# Nanobody substitutions against a Chitinophagaceae restriction endonuclease

The target is a restriction endonuclease from Chitinophagaceae, or possibly one domain of it.

Target sequence: MAVSDKIQLKHPAGKNAPKISVKTYELFKTAITQILTQTPLITYSDLADKVSEYIRDNRSDFFGSVEWFTVTVKQHLESEGIIETIIENGRKMHKLV

Starting nanobody, numbered sequentially rather than by an antibody scheme: QVQLQESGGGLVQAGGSLRLSCAASGNIADDYAMGWYRQAPGKEREFVASIFWRGSTDYADSVKGRFTISRDNAKNTVYLQMNSLKPEDTAVYYCAVIDPPSLGSVSSVDYWGQGTQVTVSS

Co-folded model of the target and the binder:
């Protein structure tokens, strides 16, 4: 656990992605998947709003950019086949697979 | 297709201020960031600042505290307020639409503007 406290994320288009702490990854993965269970099809901006509320309500000690971590973890989950992005009426929408 | 049009560049004395604007045509997906890069003569294009749809920002260390990025989503426009300008800020400034997470990399930019010249005289 000590040496592997970080996870290497992926980008769905093969672009460079960061290595972040496992704790932060699990926080955002949990938030995103809970939100998508309750709101099955959502725009990114609405997802980010709800993640911000989740973090504010559950982890007042989180430090960092909620928007950056939300998109970064969402892209990783897309790369893993957990989330997909579809186009609906010209807008990107996000859902659990 | 997204097109980006910068404005607000020009000549200014050291210590002065400029405000750049970048108007985007077309719909920019809300999971993109927008930002500014710059390129001085003979140098590689470098990251300056970025802003997400909800307003989260990031800055290069060389401009932190002097430059402020902001956006108006209703106008599809991003701004760069540049204060306390130095001769080393002289560059062509490019507006960018950025596919996170690698905000500092030019390879993350999906759309570039044409650029606007900023010249800071000593």
């Amino acid at each position: 656990m000590a040496v592997s406290d970080k996870i290497q994320l992926k980008h769905p288009a093969g672009k460079n992605a960061p290595k972040i702490s496992v704790k932060t990854y699990e926080l955002f993965k949990t938030a995103i998947t809970q939100i998508l269970t309750q709101t099955p099809l959502i725009t990114y901006s609405d997802l980010a709003d709800k993640v911000s509320e989740y973090i504010r309500d559950n982890r007042s000690d989180f430090f960092g950019s909620v928007e950056w971590f939300t998109v970064t973890v969402k892209q990783h989950l897309e790369s893993e086949g957990i989330i997909e992005t579809i186009i609906e009426n010209g807008r990107k929408m996000h859902k659990l697979v | 297709q997204v097109q980006l049009q910068e404005s607000g560049g020009g000549l200014v004395q050291a210590g002065g201020s400029l405000r750049l604007s970048c108007a985007a045509s077309g719909n920019i997906a809300d999971d993109y960031a927008m930002g500014w890069y710059r390129q001085a003569p003979g140098k590689e294009r470098e990251f300056v600042a970025s802003i997400f749809w909800r307003g989260s920002t990031d800055y290069a260390d060389s401009v932190k505290g002097r430059f402020t990025i902001s956006r108006d989503n209703a106008k599809n426009t991003v701004y760069l307020q540049m204060n306390s300008l130095k001769p080393e800020d002289t560059a062509v400034y490019y507006c960018a639409v950025i596919d996170p997470p690698s905000l500092g990399s030019v390879s993350s930019v999906d759309y570039w503007g044409q650029g606007t010249q900023v010249t800071v005289s000593s």

All structures and outcomes here are computed predictions, and none has been measured in the lab.

## Step 1: D31→Y, F52→R, D99→Y

Together, D31→Y in CDR1, F52→R in CDR2 and D99→Y in CDR3 are expected to hurt badly. In the starting nanobody, D31 forms salt bridges with target K74 and K92, and F52 rests against target E67, W68 and V71. Binder D99 pairs with target K15 and hydrogen bonds to target H11 and Q75.

The variant cannot be placed reliably on the target. Removing carboxylates that face lysines is a plausible cause, but the substitutions cannot be judged separately. The starting design stays.

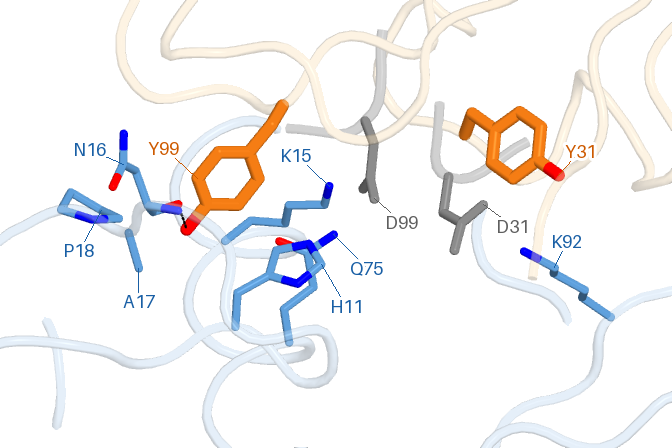
D99→Y and D31→Y, with old side chains in gray, new ones in orange, and target residues including H11, K15, Q75 and K92 in blue. These views use one predicted model apiece and draw its polar contacts as dashes; the description keeps to bonds found in a majority of the models.

## Step 2: S102→G, V106→P, D110→E

With S102→G, V106→P and D110→E in CDR3, predicted affinity is higher. Glycine gives up the serine's hydrogen bond to the backbone of target N16, position 106 has no stable contact before or after, and the longer E110 keeps the salt bridge to target K15.

Nearby, the backbone hydrogen bond of binder P100 moves from target Q75 to W68. The loop may settle more favorably, though no single substitution can take the credit. All three carry forward.

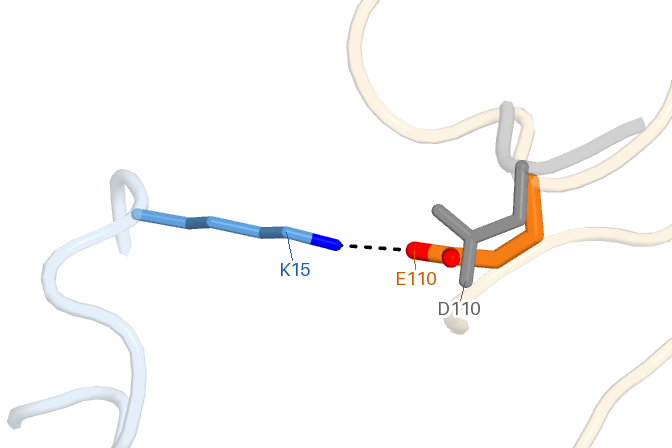
D110→E beside target K15.

## Step 3: S56→D

S56→D in CDR2 is predicted to be deleterious. Serine hydrogen bonds to the side chain of target E67. Aspartate bonds to target S65 and the E67 backbone, but brings its negative charge close to that glutamate, and the pose shifts. Repulsion probably outweighs the new bonds, and S56 stays.

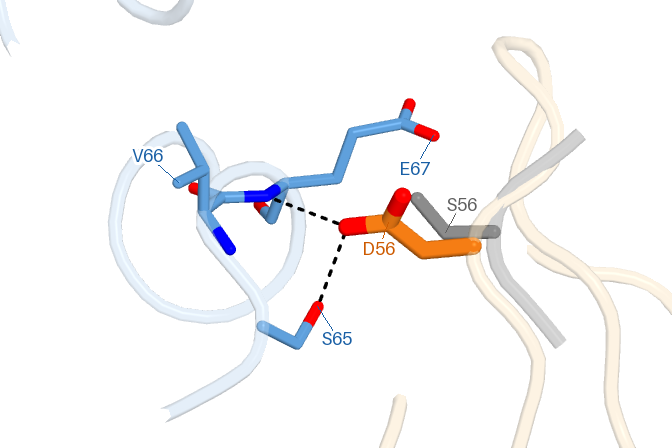
S56→D with target S65, V66 and E67.

## Step 4: D30→F

Predicted affinity is much lower with D30→F in CDR1. Aspartate lies against target Y44 and S45, hydrogen bonding to the side chain and backbone of S45. A phenyl ring cannot make those bonds and may fit this polar spot poorly, but there is no dependable pose to check. The substitution is dropped.

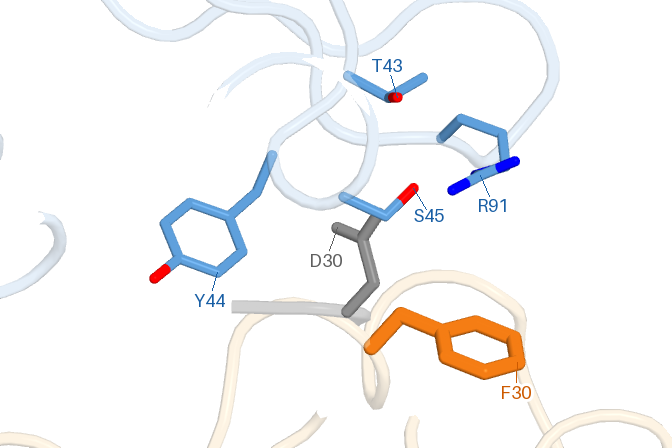
D30→F with target T43, Y44, S45 and R91.

## Step 5: W53→L, R54→G, P101→Y

Combining W53→L and R54→G in CDR2 with P101→Y in CDR3 is predicted to be strongly deleterious. In the best design so far, W53 touches target S45, R54 forms salt bridges with target D46 and D49, and P101 sits against target T72 and Q75.

The variant's placement is uncertain. Lost charge pairing or the loss of a loop-stiffening proline could each contribute. None of the three is kept.

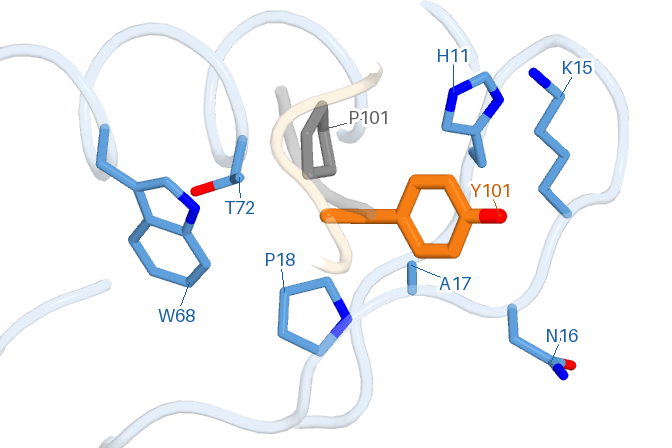
P101→Y with target residues including A17, P18, W68 and T72.

## Step 6: D30→M, F52→N, G55→A

D30→M in CDR1, with F52→N and G55→A in CDR2, is expected to hurt severely. The set removes the carboxylate that bonds to target S45 and the ring that lies against target E67 and W68. It also adds a methyl group where glycine only grazes target E67. No reliable complex emerges to show which change matters, and the set is discarded.

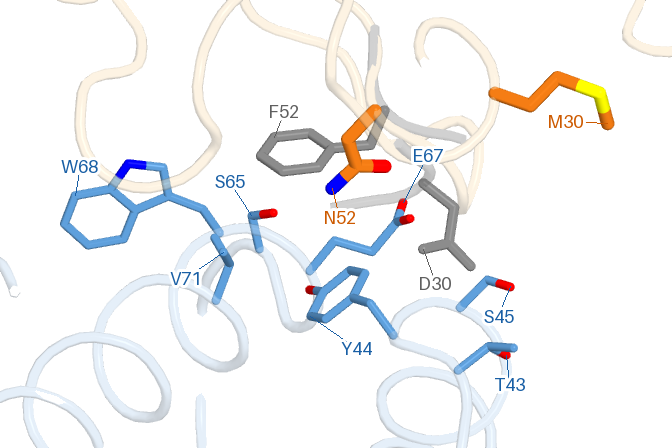
F52→N and D30→M, overlaid on the earlier design's pose, with target residues including Y44, S45, E67 and W68.

## Step 7: Y32→Q

Y32→Q in CDR1 lowers predicted affinity. Tyrosine only brushes target K92 and glutamine makes no lasting contact, so direct contacts explain little. The ring may instead support the neighboring CDR2: without it, binder F52 loses target W68, binder W53 loses target S45, and binder R54 trades target D46 for E67 as a salt bridge partner. Y32 stays.

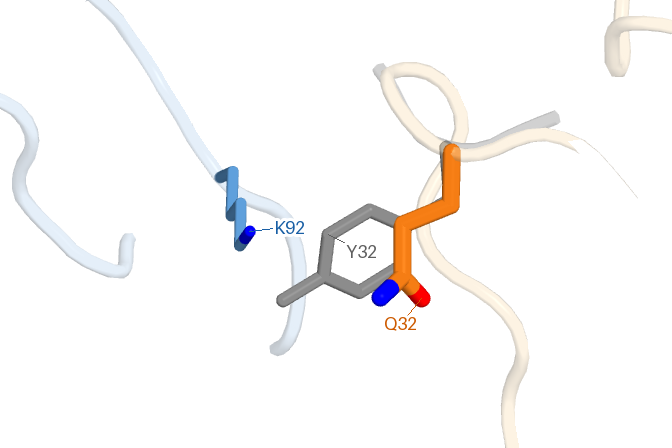
Y32→Q with target K92.

## Step 8: A29→Y

A29→Y in CDR1 is predicted to be beneficial. Alanine reaches only target K92, whereas tyrosine lies against both I87 and K92 on the target's strands. The larger side chain probably covers more nonpolar surface, which the carbon stem of a lysine can also provide. Elsewhere, binder R54 exchanges its salt bridge to target D46 for one to E67. Y29 carries forward.

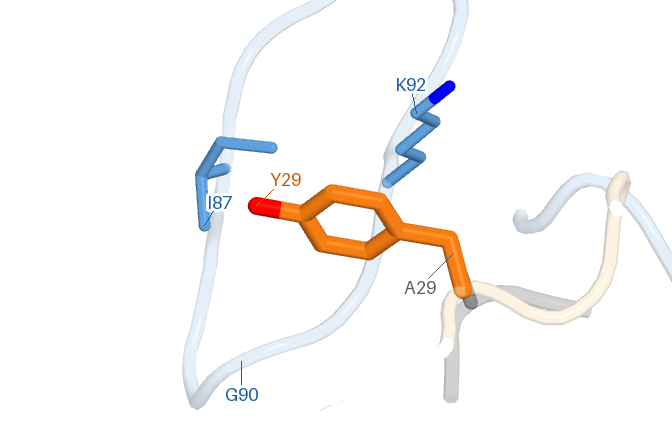
A29→Y with target I87, G90 and K92.

## Step 9: Y29→F

Y29→F is predicted to be neutral. Phenylalanine keeps the packing against target I87 and K92, suggesting that the ring does the work in this design and the hydroxyl adds little. The best design so far retains Y29.

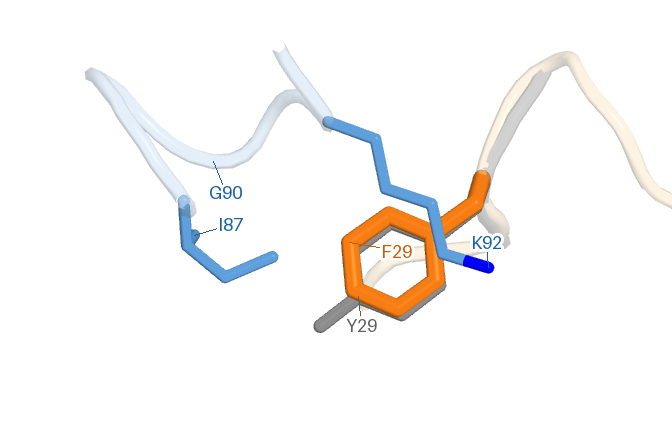
Y29→F with target I87, G90 and K92.

## Step 10: D30→R

Predicted affinity is much higher with D30→R. Arginine stays against target Y44 but gives up the hydrogen bonds to target S45. Binder D31 and F52 now both reach target V71, while binder P100 loses it, and the backbone bond to target W68 passes from binder P100 to P101.

Arginine gains no salt bridge, so its own contacts do not explain the improvement. Given the phenylalanine result, bulk alone seems insufficient; a flexible side chain with a charged tip may let the loops seat differently. R30 carries forward.

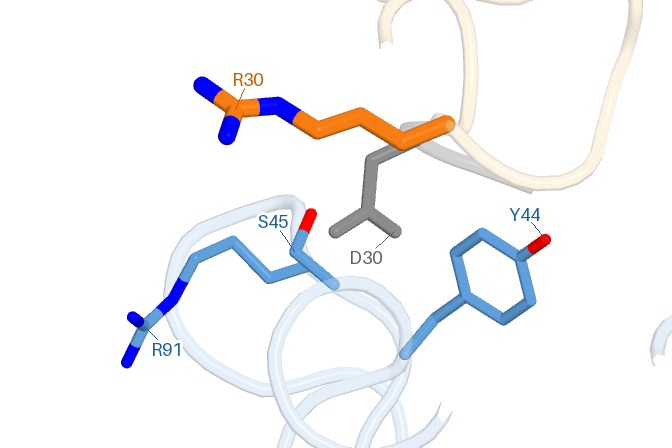
D30→R with target Y44, S45 and R91.

## Step 11: Y29→F alongside R30

Y29→F, now made next to binder R30, is expected to hurt greatly. Tyrosine still rests on target I87 and K92, but the phenylalanine variant has no trustworthy pose. No hydrogen bond from the hydroxyl accounts for this. The same substitution is neutral in step 9, so its predicted effect appears to depend on the neighboring residue. Y29 stays.

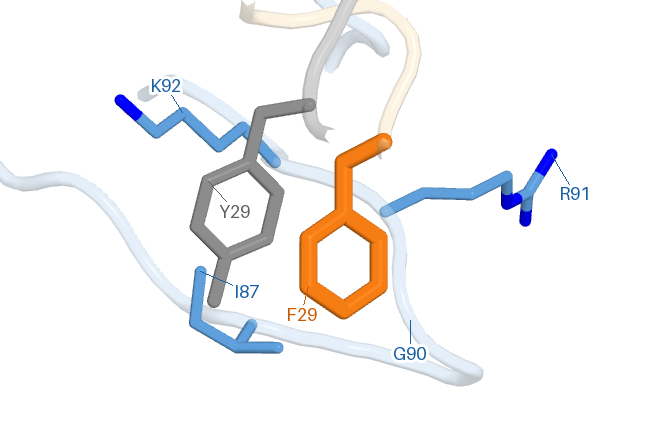
Y29→F, overlaid on the earlier design's pose, with target I87, G90, R91 and K92.

## Step 12: E110→D

The reversion E110→D in CDR3 is predicted to be strongly deleterious. Glutamate forms a salt bridge with target K15, and shortening it by one methylene leaves the binding mode unresolved. Aspartate makes that same bridge in the starting design, so the extra reach may matter only with the loops as they now sit. E110 is retained.

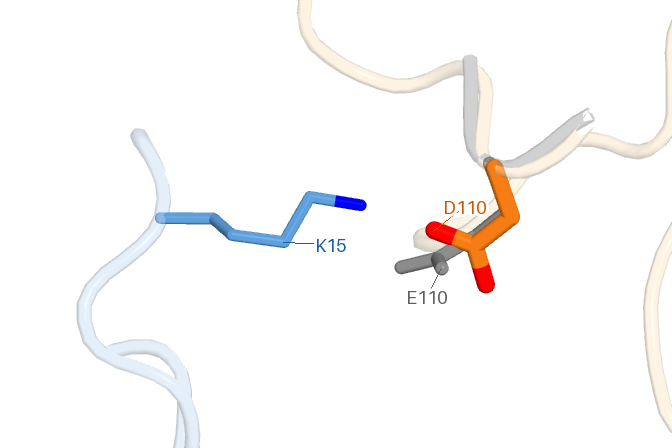
E110→D, overlaid on the earlier design's pose, with target K15.

## Step 13: R54→S, S56→N, S108→T

With R54→S and S56→N in CDR2 and S108→T in CDR3, predicted affinity is far lower. Beforehand, binder R54 bridges target D49 and E67, binder S56 hydrogen bonds to E67, and binder S108 scarcely meets target K15. The variant cannot be positioned with confidence. Losing the arginine's charge is a likely cause, though this step does not isolate it. All three are dropped.

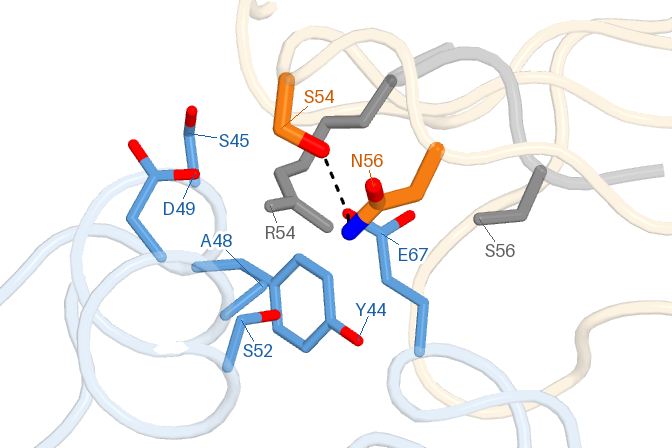
R54→S and S56→N with target residues including A48, D49 and E67.

## Step 14: Y29→L, S56→G, S108→T

Y29→L, S56→G and S108→T, one in each CDR, are expected to hurt substantially. Leucine replaces the flat ring on target I87 and K92 with a branched side chain, and glycine removes the hydroxyl that bonds to target E67. No convincing pose results. S108→T also appears in step 13 but is never tested alone, so its share is unknown. The best design so far is unchanged.

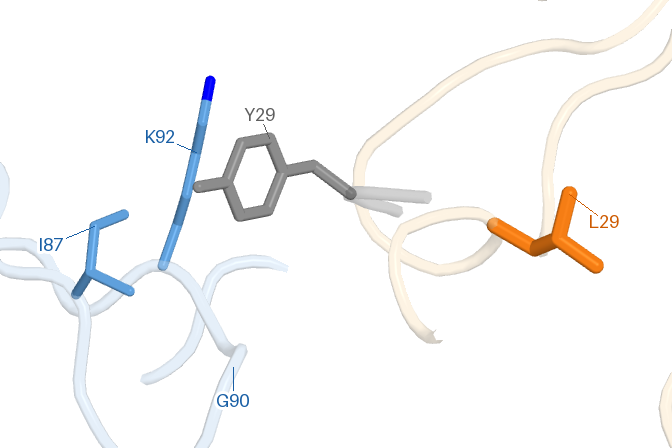
Y29→L, overlaid on the earlier design's pose, with target I87, G90 and K92.

## Step 15: D31→Q

D31→Q in CDR1 lowers predicted affinity sharply. Glutamine keeps the packing against target Y44 and V71, but the salt bridges to target K74 and K92 give way to a hydrogen bond with K74. Binder Y29 also leaves target I87 for Y44 and H94, and binder N27 and S56 lose their bonds to target G90 and E67, respectively. A neutral amide seems a poor replacement for a carboxylate between two lysines. D31 stays.

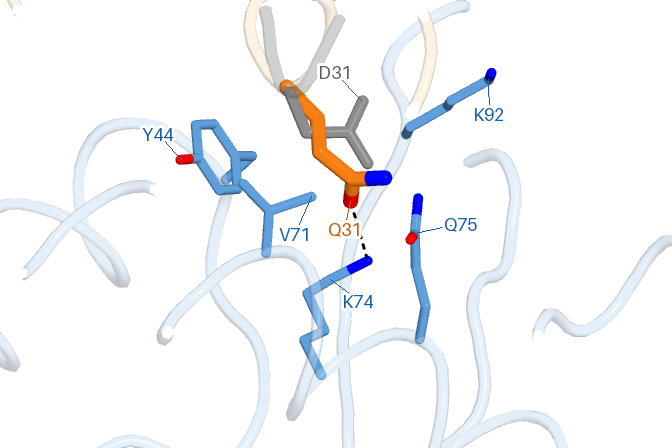
D31→Q with target Y44, V71, K74, Q75 and K92.

## Step 16: R54→P

R54→P in CDR2 is predicted to be highly deleterious. Arginine lies along target A48 and pairs with target D49 and E67, while the proline variant has no reliable placement. Proline both removes the positive charge and constrains the backbone, and either could be responsible. R54 stays.

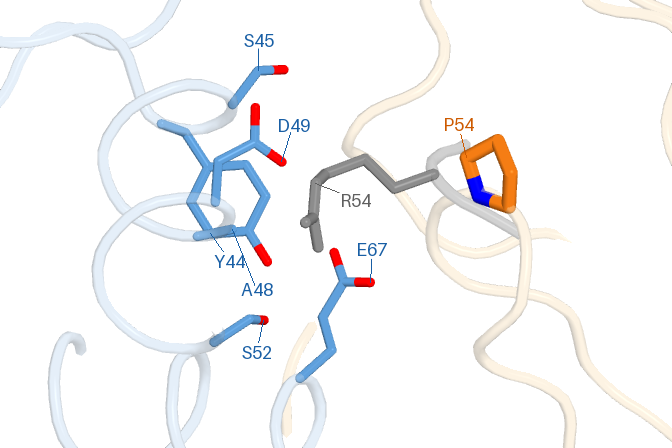
R54→P, overlaid on the earlier design's pose, with target residues including A48, D49 and E67.

## Final design: A29→Y, D30→R, S102→G, V106→P, D110→E

The best design overall comes from step 10, and its predicted affinity is much higher than that of the starting nanobody. Its interface is modelled with confidence.

Final sequence: QVQLQESGGGLVQAGGSLRLSCAASGNIYRDYAMGWYRQAPGKEREFVASIFWRGSTDYADSVKGRFTISRDNAKNTVYLQMNSLKPEDTAVYYCAVIDPPGLGSPSSVEYWGQGTQVTVSS

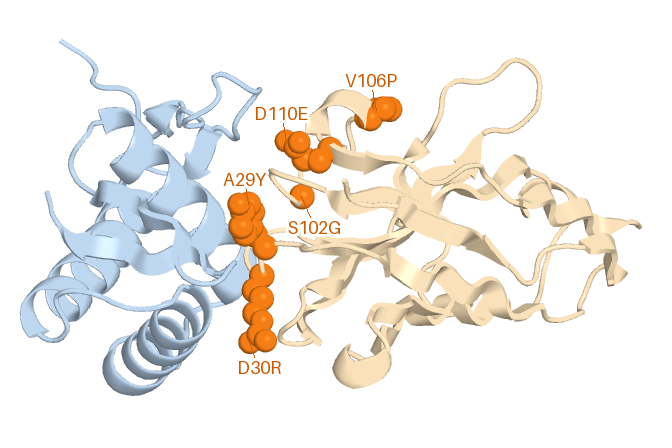
The whole final complex, with the target in pale blue, the binder in pale orange and side chains that differ from the start as orange spheres.

## What this target wants from a binder

The predictions favor matching the target's charges patch by patch. Its lysines call for acidic binder residues: D31 between target K74 and K92, and D99 and E110 at target K15. Its acidic D49 and E67 suit binder R54, with a small, neutral hydrogen bond donor at binder position 56.

They also favor binder Y29 over target I87 and K92, binder R30 against target Y44, and keeping binder Y32 despite its marginal contact. The ring of binder F52 covers target E67, W68 and V71, while binder P100, P101 and L103 meet target H11, W68 and N16 to P18, respectively. These four residues and D99 are never changed alone, so their individual importance is less certain.

The predictions disfavor neutralizing binder D31, placing an acid beside target E67, and putting phenylalanine at binder position 30 or proline at 54. In the final design, even the conservative Y29→F and E110→D are expected to hurt badly, so a residue tolerated in one design needs checking again after other positions change.